Designing a minibinder against a bacterial VOC domain protein

The target is a bacterial protein containing a VOC domain, and the sequence used may be just one domain of it.

Target sequence: MEEGCKPSSFCHIVIPSPDLERAKLFYERIFGWRTQAYVPGEKYWFFQSGNVGGAFDGHRRPAAKSVVLVIRVHDLQRTLETIAKHGGKVIQGPGRIGEASPGHDAYFLDPNGNEMGLYSAE

The starting binder is a 91-residue minibinder: SIQERPLTSNEQYEIQLLNRMLEQIRDRVRAARAAGDAAALAEERKKLRILKKVLEKKEKLYEILDPKYYEKYMKPKRANEANNADADADN

The site combines strand residues such as Tyr44 and Phe46 with loops carrying Cys5, His12, Tyr38 and Glu42. The binder faces it with its first two helices. All structures and outcomes here come from computation, with nothing measured by experiment. Each trial changes the binder and is compared with the best design so far.

Q: What does lysine in place of Glu44, in the second helix, do to target engagement?

A: It probably weakens it. Glu44 lies near the target's Glu42, so removing a like charge looks sensible. However, the lysine finds no steady partner, and binder Ile25 and Lys47 stop packing against Glu42. Glu44 stays.

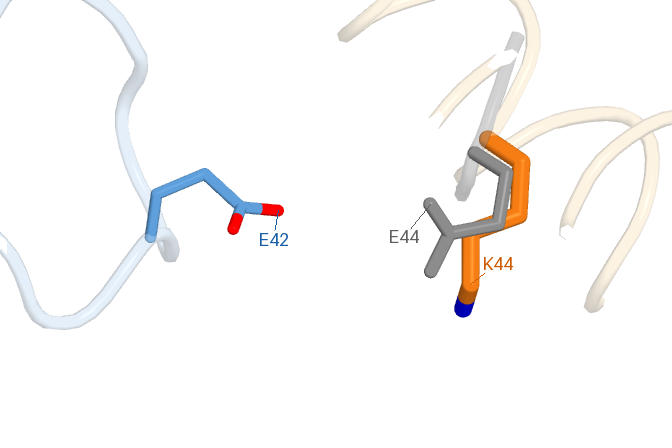
Lysine in place of Glu44 near target Glu42, with the old side chain gray, the new one orange and target residues blue. Throughout, dashed lines are the polar contacts of just the one model drawn; only those that persist from model to model count as bonds in the text.

Q: With phenylalanine in place of Ile50 and methionine in place of Lys58, both in the second helix, is the variant an upgrade or a downgrade?

A: A predicted downgrade, so neither is kept. Phe50 rests against target Pro40, where isoleucine only grazes Tyr38 and Val39. Methionine loses Lys58's hydrogen bond and packing with target Tyr38, which may outweigh that gain.

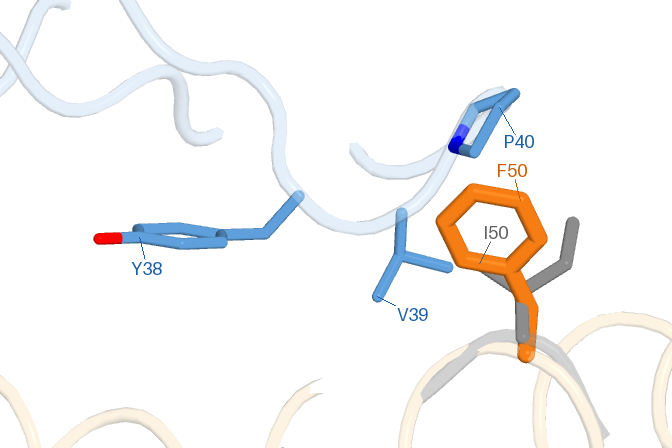
Phenylalanine in place of Ile50, with target Tyr38, Val39 and Pro40.

Q: Characterise the effect of alanine in place of Ser9, tyrosine in place of Asn10, asparagine in place of Gln16 and glycine in place of Leu17, all in the first helix.

A: Predicted binding improves, and all four carry forward. Tyr10 trades asparagine's hydrogen bond to the target's Cys11 backbone for packing on Phe46, Phe47, Gln48 and Gly53, plus a backbone hydrogen bond with Asn51. Ala9 packs on target Gly4 and Cys5, while binder Gln12 takes over serine's bond to the Cys5 backbone. Asn16 has no steady contact, and Gly17 gives up leucine's packing on target His12, Tyr44 and Phe46. The broad aromatic contact plausibly helps, but no change is tested alone.

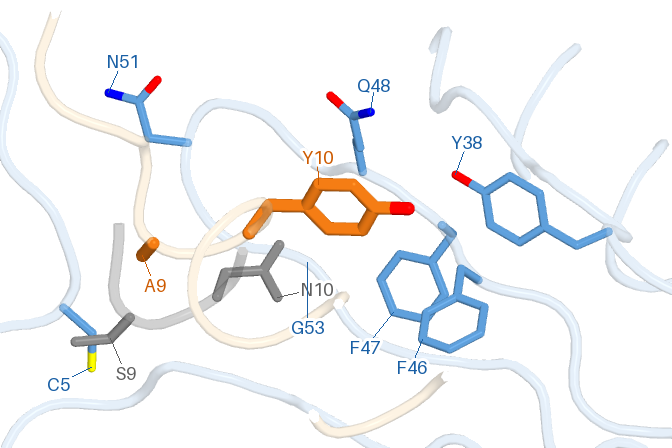
Tyrosine in place of Asn10 and alanine in place of Ser9, with target residues including Cys5, Phe46, Gln48, Asn51 and Gly53.

Q: Is leucine in place of Met21, in the first helix, likely to make the binder stickier?

A: Yes, likely stickier, and it is adopted. Both side chains pack on target Glu42 and Tyr44, but leucine exchanges Val39 for Phe46. Its compact, branched shape may fit these aromatic rings better. Binder Gln12 and Tyr13 also gain packing on target Cys5, as Ala9 loses it.

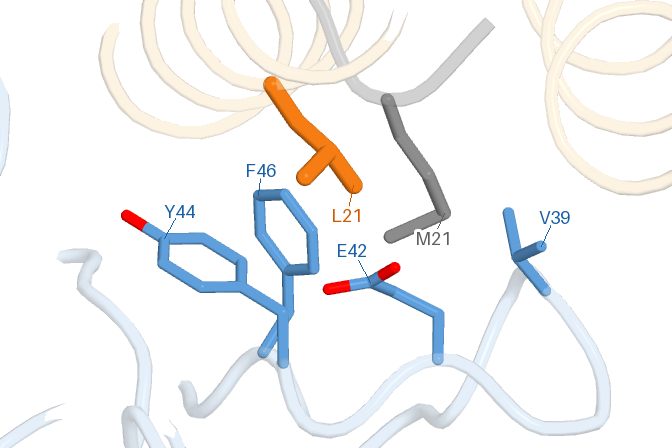
Leucine in place of Met21, with target Val39, Glu42, Tyr44 and Phe46.

Q: Leucine in place of Tyr13 and glutamine in place of Glu14, in the first helix: keep or toss?

A: Toss; predicted binding is far worse. Tyr13 spreads across target Cys5, Phe10, Cys11, His12, Val52 and Gly53 and hydrogen-bonds to the Phe10 backbone. Leucine keeps only the cysteines, and binder Tyr10 loses hold of target Asn51 and Gly53. Gln14 preserves the hydrogen bond to target Tyr38, so the missing tyrosine is the likelier cause.

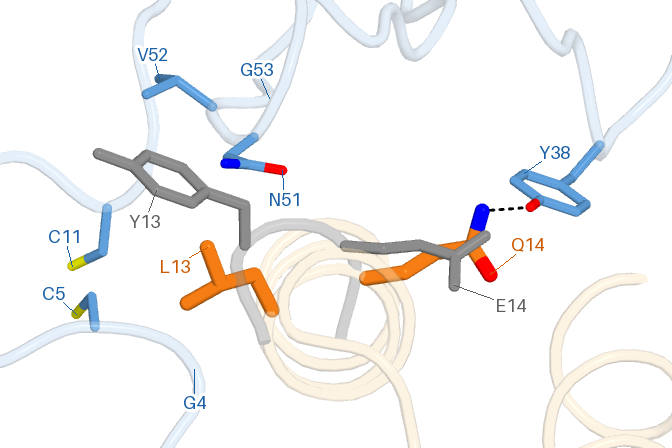
Leucine in place of Tyr13 and glutamine in place of Glu14, with target residues including Cys5, Cys11, Tyr38 and Val52.

Q: Predict the consequence of phenylalanine in place of Leu21, leucine in place of Ile50, alanine in place of Val54 and serine in place of Asp66.

A: Probably weaker engagement, and none is kept. Phe21 has the same partners as leucine. In the second helix, Leu50 loses target Pro40, and the shorter Ala54 scarcely reaches Tyr38, which valine packs against. Loop residue 66 loses only a faint contact with target Met1. Thinner hydrophobic packing may explain the decline.

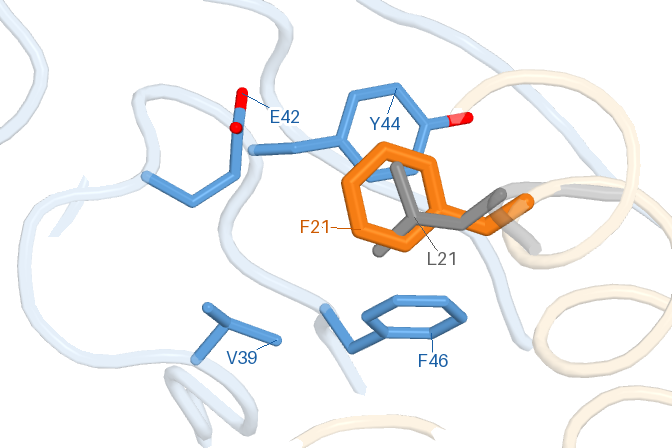
Phenylalanine in place of Leu21, with target Val39, Glu42, Tyr44 and Phe46.

Q: Is tyrosine in place of Ile50 an upgrade or a downgrade?

A: Neither; the prediction is a sideways move, and isoleucine stays. Tyrosine keeps the packing on target Val39 and Pro40 and adds Tyr38. There seems to be room for a ring here, but no clear reward.

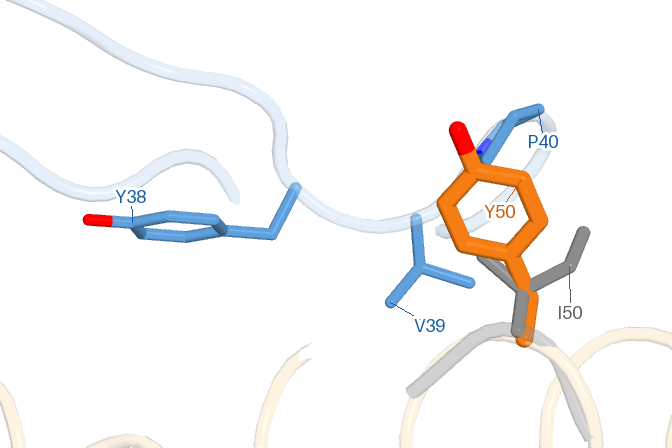
Tyrosine in place of Ile50, with target Tyr38, Val39 and Pro40.

Q: What is the outcome of serine in place of Ala9, asparagine in place of Tyr10, leucine in place of Gly17 and serine in place of loop residue Ala89?

A: Predicted binding is greatly impaired, so the set is dropped. Leu17 regains target His12, Tyr44 and Phe46, but the binder shifts. Positions 9 and 10 lose target Asn51, Asn10 also misses Gln48, and binder Gln12 and Tyr13 leave Cys5. Position 89 has no steady contact either way. The restored packing apparently cannot replace the grip at the start of the helix.

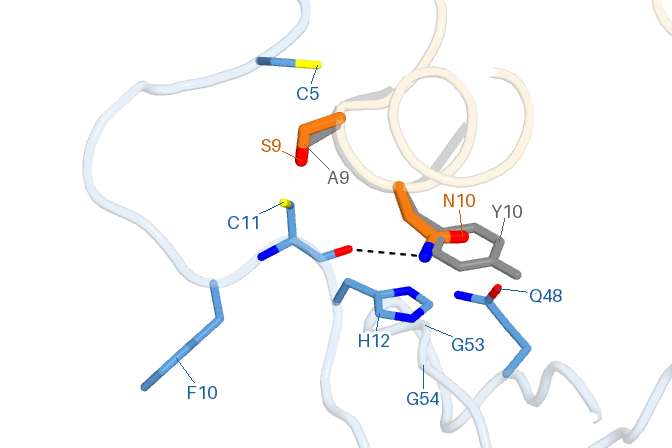
Asparagine in place of Tyr10 and serine in place of Ala9, with the old binder laid onto the new pose near target Cys5, Cys11, Gln48 and Gly53.

Q: Do lysine in place of Gln12, in the first helix, and tyrosine in place of Lys47, in the second, make the binder stickier?

A: No, likely far less sticky, and both are discarded. Gln12 holds target Gly4 and Cys5, while Lys47 packs on Val39 and forms a salt bridge with Glu42. Tyrosine cannot supply that positive charge, but the variant has no reliably modelled placement, so its contacts cannot settle the cause.

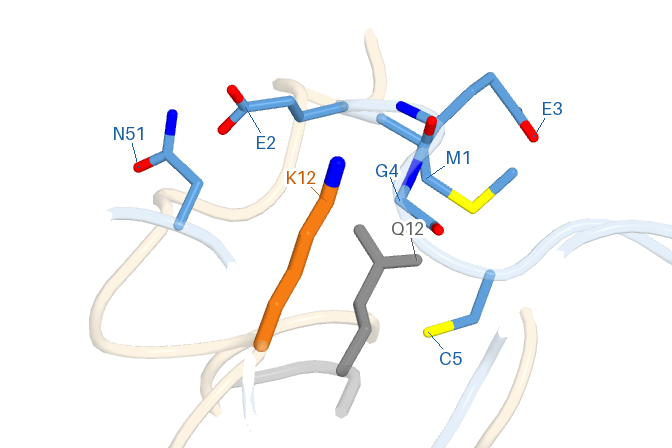
Lysine in place of Gln12, with the variant laid onto the earlier design's pose near target Met1 through Cys5 and Asn51.

Q: Asparagine in place of Tyr10, methionine in place of Leu21, histidine in place of Gln24 and serine in place of Asn83: keep or toss?

A: Toss; binding is predicted to worsen greatly. Asn10 hydrogen-bonds to target Gln48 but loses Asn51, and Met21 leaves Tyr44 and Phe46. Binder Gln12 and Tyr13 again release target Cys5. Position 24 in the first helix and position 83 in the fourth have little or no contact, so positions 10 and 21 are the main suspects.

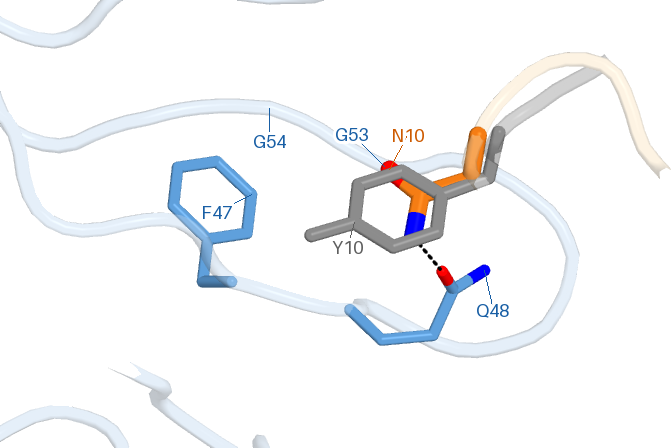
Asparagine in place of Tyr10, with the old binder laid onto the new pose near target Phe47, Gln48, Gly53 and Gly54.

Q: Predict the consequence of isoleucine in place of Leu55, in the second helix.

A: Probably much weaker engagement, so leucine stays. Neither residue steadily touches the target, yet binder Tyr10, Gln12 and Tyr13 all lose contacts. Isoleucine branches close to the backbone and might disturb how the helices pack together, though the contacts do not establish this.

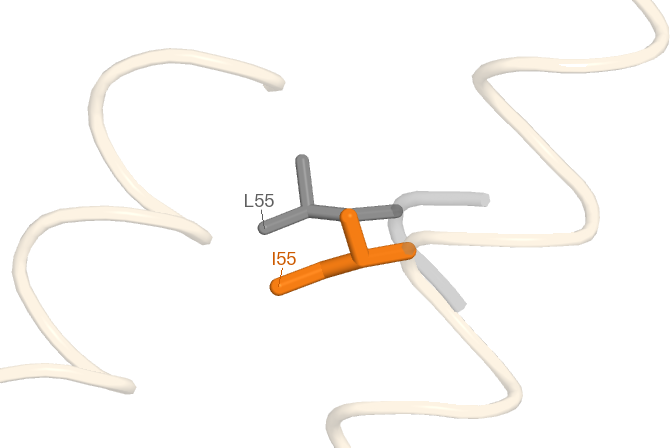
Isoleucine in place of Leu55, with no target residue close enough to be drawn.

Q: With phenylalanine in place of Gly17 and histidine in place of third-helix Tyr73, is the variant an upgrade or a downgrade?

A: A predicted downgrade, and it is set aside. Phe17 packs on target Tyr44 and Phe46, while His73 loses Met1. The binder shifts: its Tyr10 moves from target Gln48 and Asn51 to Phe10, and its Gln12 loses the Cys5 hydrogen bond. Bulk at position 17 may push the helix out of place.

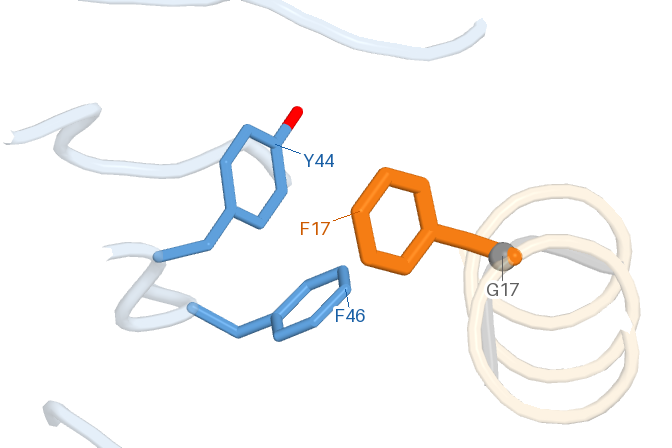
Phenylalanine in place of Gly17, with the old binder laid onto the new pose near target Tyr44 and Phe46.

Q: Characterise the effect of aspartate in place of Tyr13 and leucine in place of third-helix Tyr69.

A: Impaired binding is predicted, and both tyrosines remain. Asp13 hydrogen-bonds to target His12 but covers much less surface, and Leu69 loses target Met1. Binder Tyr10 also loses target Asn51, as it does with Leu13, suggesting that Tyr13 helps seat its neighbour.

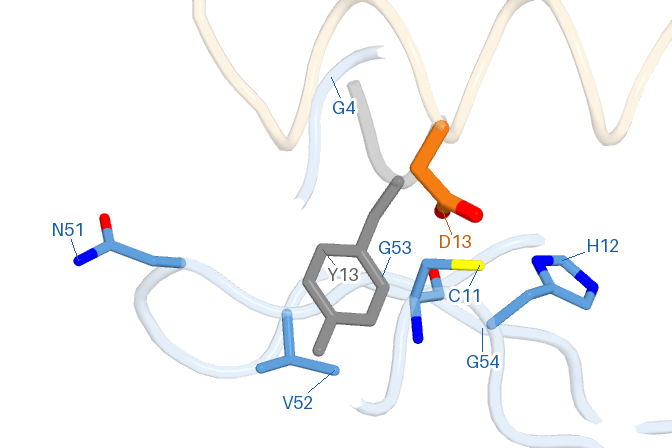
Aspartate in place of Tyr13, with target residues including Cys11, His12, Val52 and Gly53.

Q: Are proline in place of Ala9 and methionine in place of Gly17 likely to make the binder stickier?

A: No, likely much less sticky, so neither is kept. Position 9 moves from target Asn51 to Cys11, and Met17 packs on Tyr44 and Phe46. The binder shifts much as it does with Phe17, breaking its hydrogen bonds to target Asn51 and Cys5. Crowding at position 17 is again plausible, although the rigid proline may contribute.

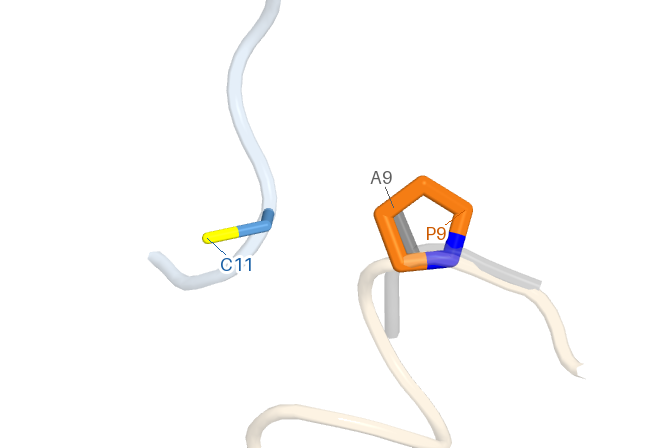
Proline in place of Ala9, with the old binder laid onto the new pose near target Cys11.

Q: Serine in place of Ala9, asparagine in place of Tyr10, leucine in place of Gly17 and methionine in place of Leu21: keep or toss?

A: Toss; predicted binding falls sharply. These are all starting residues, and much of the starting arrangement returns, with Asn10 bonded to the target's Cys11 backbone and Leu17 against His12, Tyr44 and Phe46. The binder shifts away from target Asn51 and Cys5. Asn16 is still present, so it seems unable to sustain the earlier gains alone.

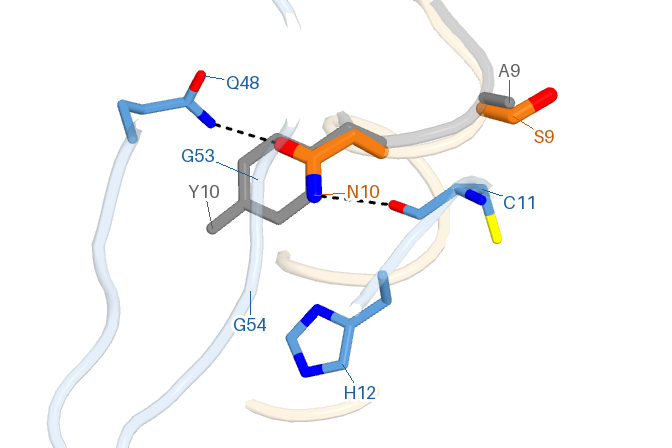
Asparagine in place of Tyr10 and serine in place of Ala9, with the old binder laid onto the new pose near target Cys11, His12, Gln48 and Gly53.

Q: What do arginine in place of Gln12 and glutamine in place of Arg28, both in the first helix, do to engagement?

A: Probably little, and they are not adopted. Arg12 still packs on target Cys5 but hydrogen-bonds to the Glu2 backbone instead. Gln28 gives up the salt bridge with target Glu42. Either both changes are tolerated or their effects cancel.

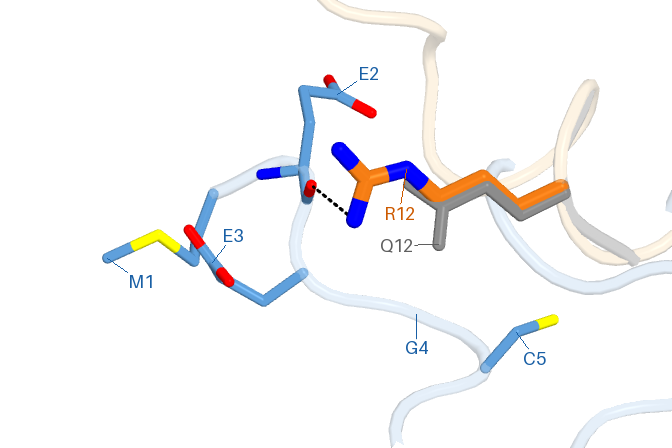
Arginine in place of Gln12, with target Met1 through Cys5.

Q: Is phenylalanine in place of Asn16, in the first helix, an upgrade or a downgrade?

A: A predicted downgrade, so asparagine stays. Asn16 now packs on target Cys11, whereas the ring lies against His12. Binder Tyr10 loses target Asn51 and binder Gln12 loses its packing on Cys5, suggesting that the larger side chain unsettles the helix.

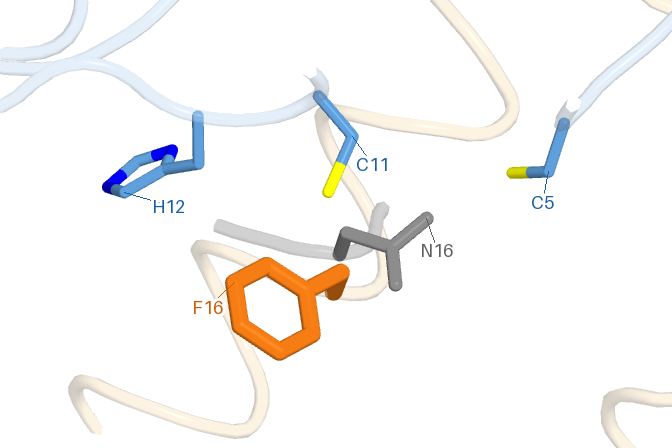
Phenylalanine in place of Asn16, with target Cys5, Cys11 and His12.

Q: Characterise the effect of tryptophan in place of Ile15 and alanine in place of Arg20, in the first helix.

A: Binding is predicted to improve, and both carry forward. Position 15 has no steady target contact before or after. Arg20 hydrogen-bonds to target Tyr44 but sits near the positively charged Arg60, while alanine just brushes His12. Relieving that repulsion may be worth the lost bond, though an indirect effect of tryptophan remains possible. Binder Glu14 and Lys58 gain contacts with target Tyr38, but they do so in several weaker variants too.

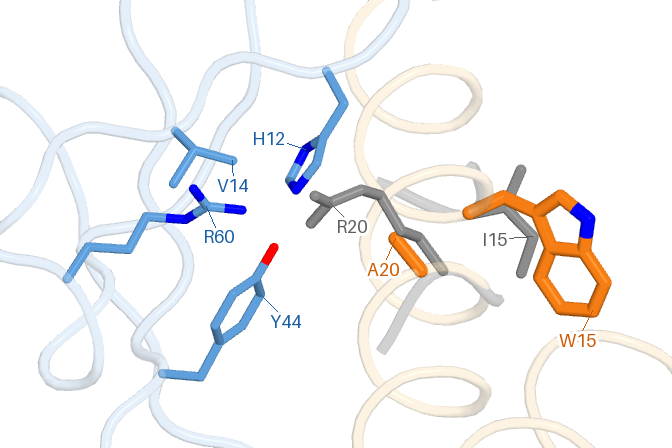
Alanine in place of Arg20 and tryptophan in place of Ile15, with target His12, Val14, Tyr44 and Arg60.

Q: Are valine in place of Leu7, leucine in place of Gln24, valine in place of Arg28 and methionine in place of Ile50 likely to make the binder stickier?

A: No, likely far less sticky, and none is kept. Loop position 7 and helix position 24 only graze the target either way. Val28 loses the salt bridge with target Glu42, and Met50 keeps Pro40 but loses Val39. These losses may add up, but the Gln28 variant loses the same bridge without a net penalty, so it is a doubtful sole cause.

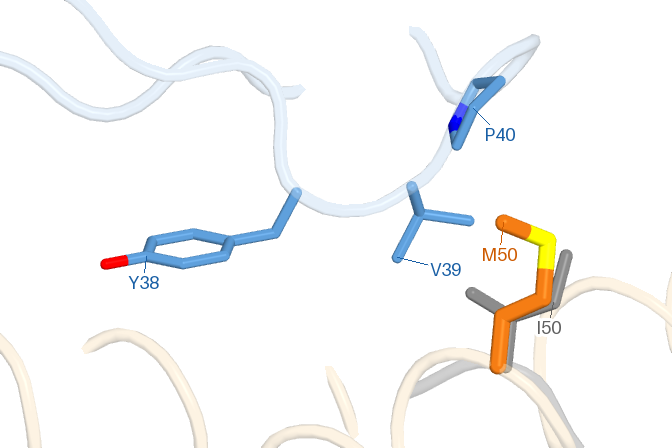
Methionine in place of Ile50, with target Tyr38, Val39 and Pro40.

The best design overall carries Ala9, Tyr10, Trp15, Asn16, Gly17, Ala20 and Leu21. Its predicted binding is far better than the starting design's, and its interface is modelled with confidence.

Final sequence: SIQERPLTAYEQYEWNGLNALLEQIRDRVRAARAAGDAAALAEERKKLRILKKVLEKKEKLYEILDPKYYEKYMKPKRANEANNADADADN

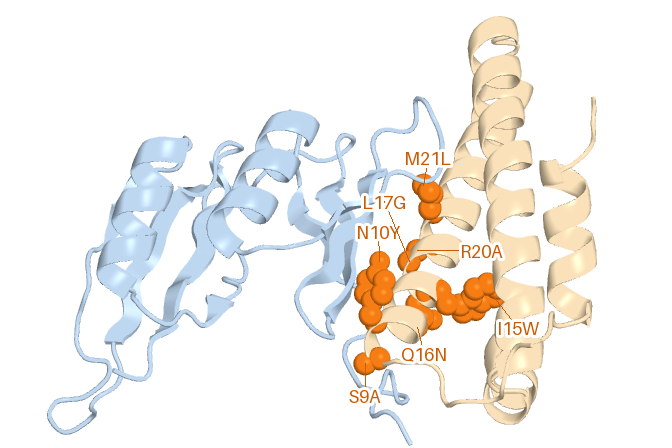
The whole final complex, with the target pale blue, the binder pale orange and side chains that differ from the start as orange spheres.

Q: What does this target want from a binder?

A: The predictions favor a closely seated first helix. Tyrosines at binder positions 10 and 13 cover the target surface from Cys5 and His12 across to Gln48 and Gly53, with Gln12 hydrogen-bonded to the Cys5 backbone. Leu18 and Leu21 supply hydrophobic packing around target Phe46, and Glu14 and Lys58 offer hydrogen bonds to target Tyr38. In the second helix, hydrophobic side chains at 50, 51 and 54 cover target Tyr38 to Pro40, while Lys47 joins Arg28 in pairing with target Glu42.

The predictions also favor modest side chains at 16, 17 and 20, although the evidence for the latter two comes from combined changes. They argue against shrinking either tyrosine, adding bulk that displaces the first helix, and probably placing a positive charge near target Arg60. They also favor keeping Glu44 and Leu55, for reasons that their direct contacts do not reveal.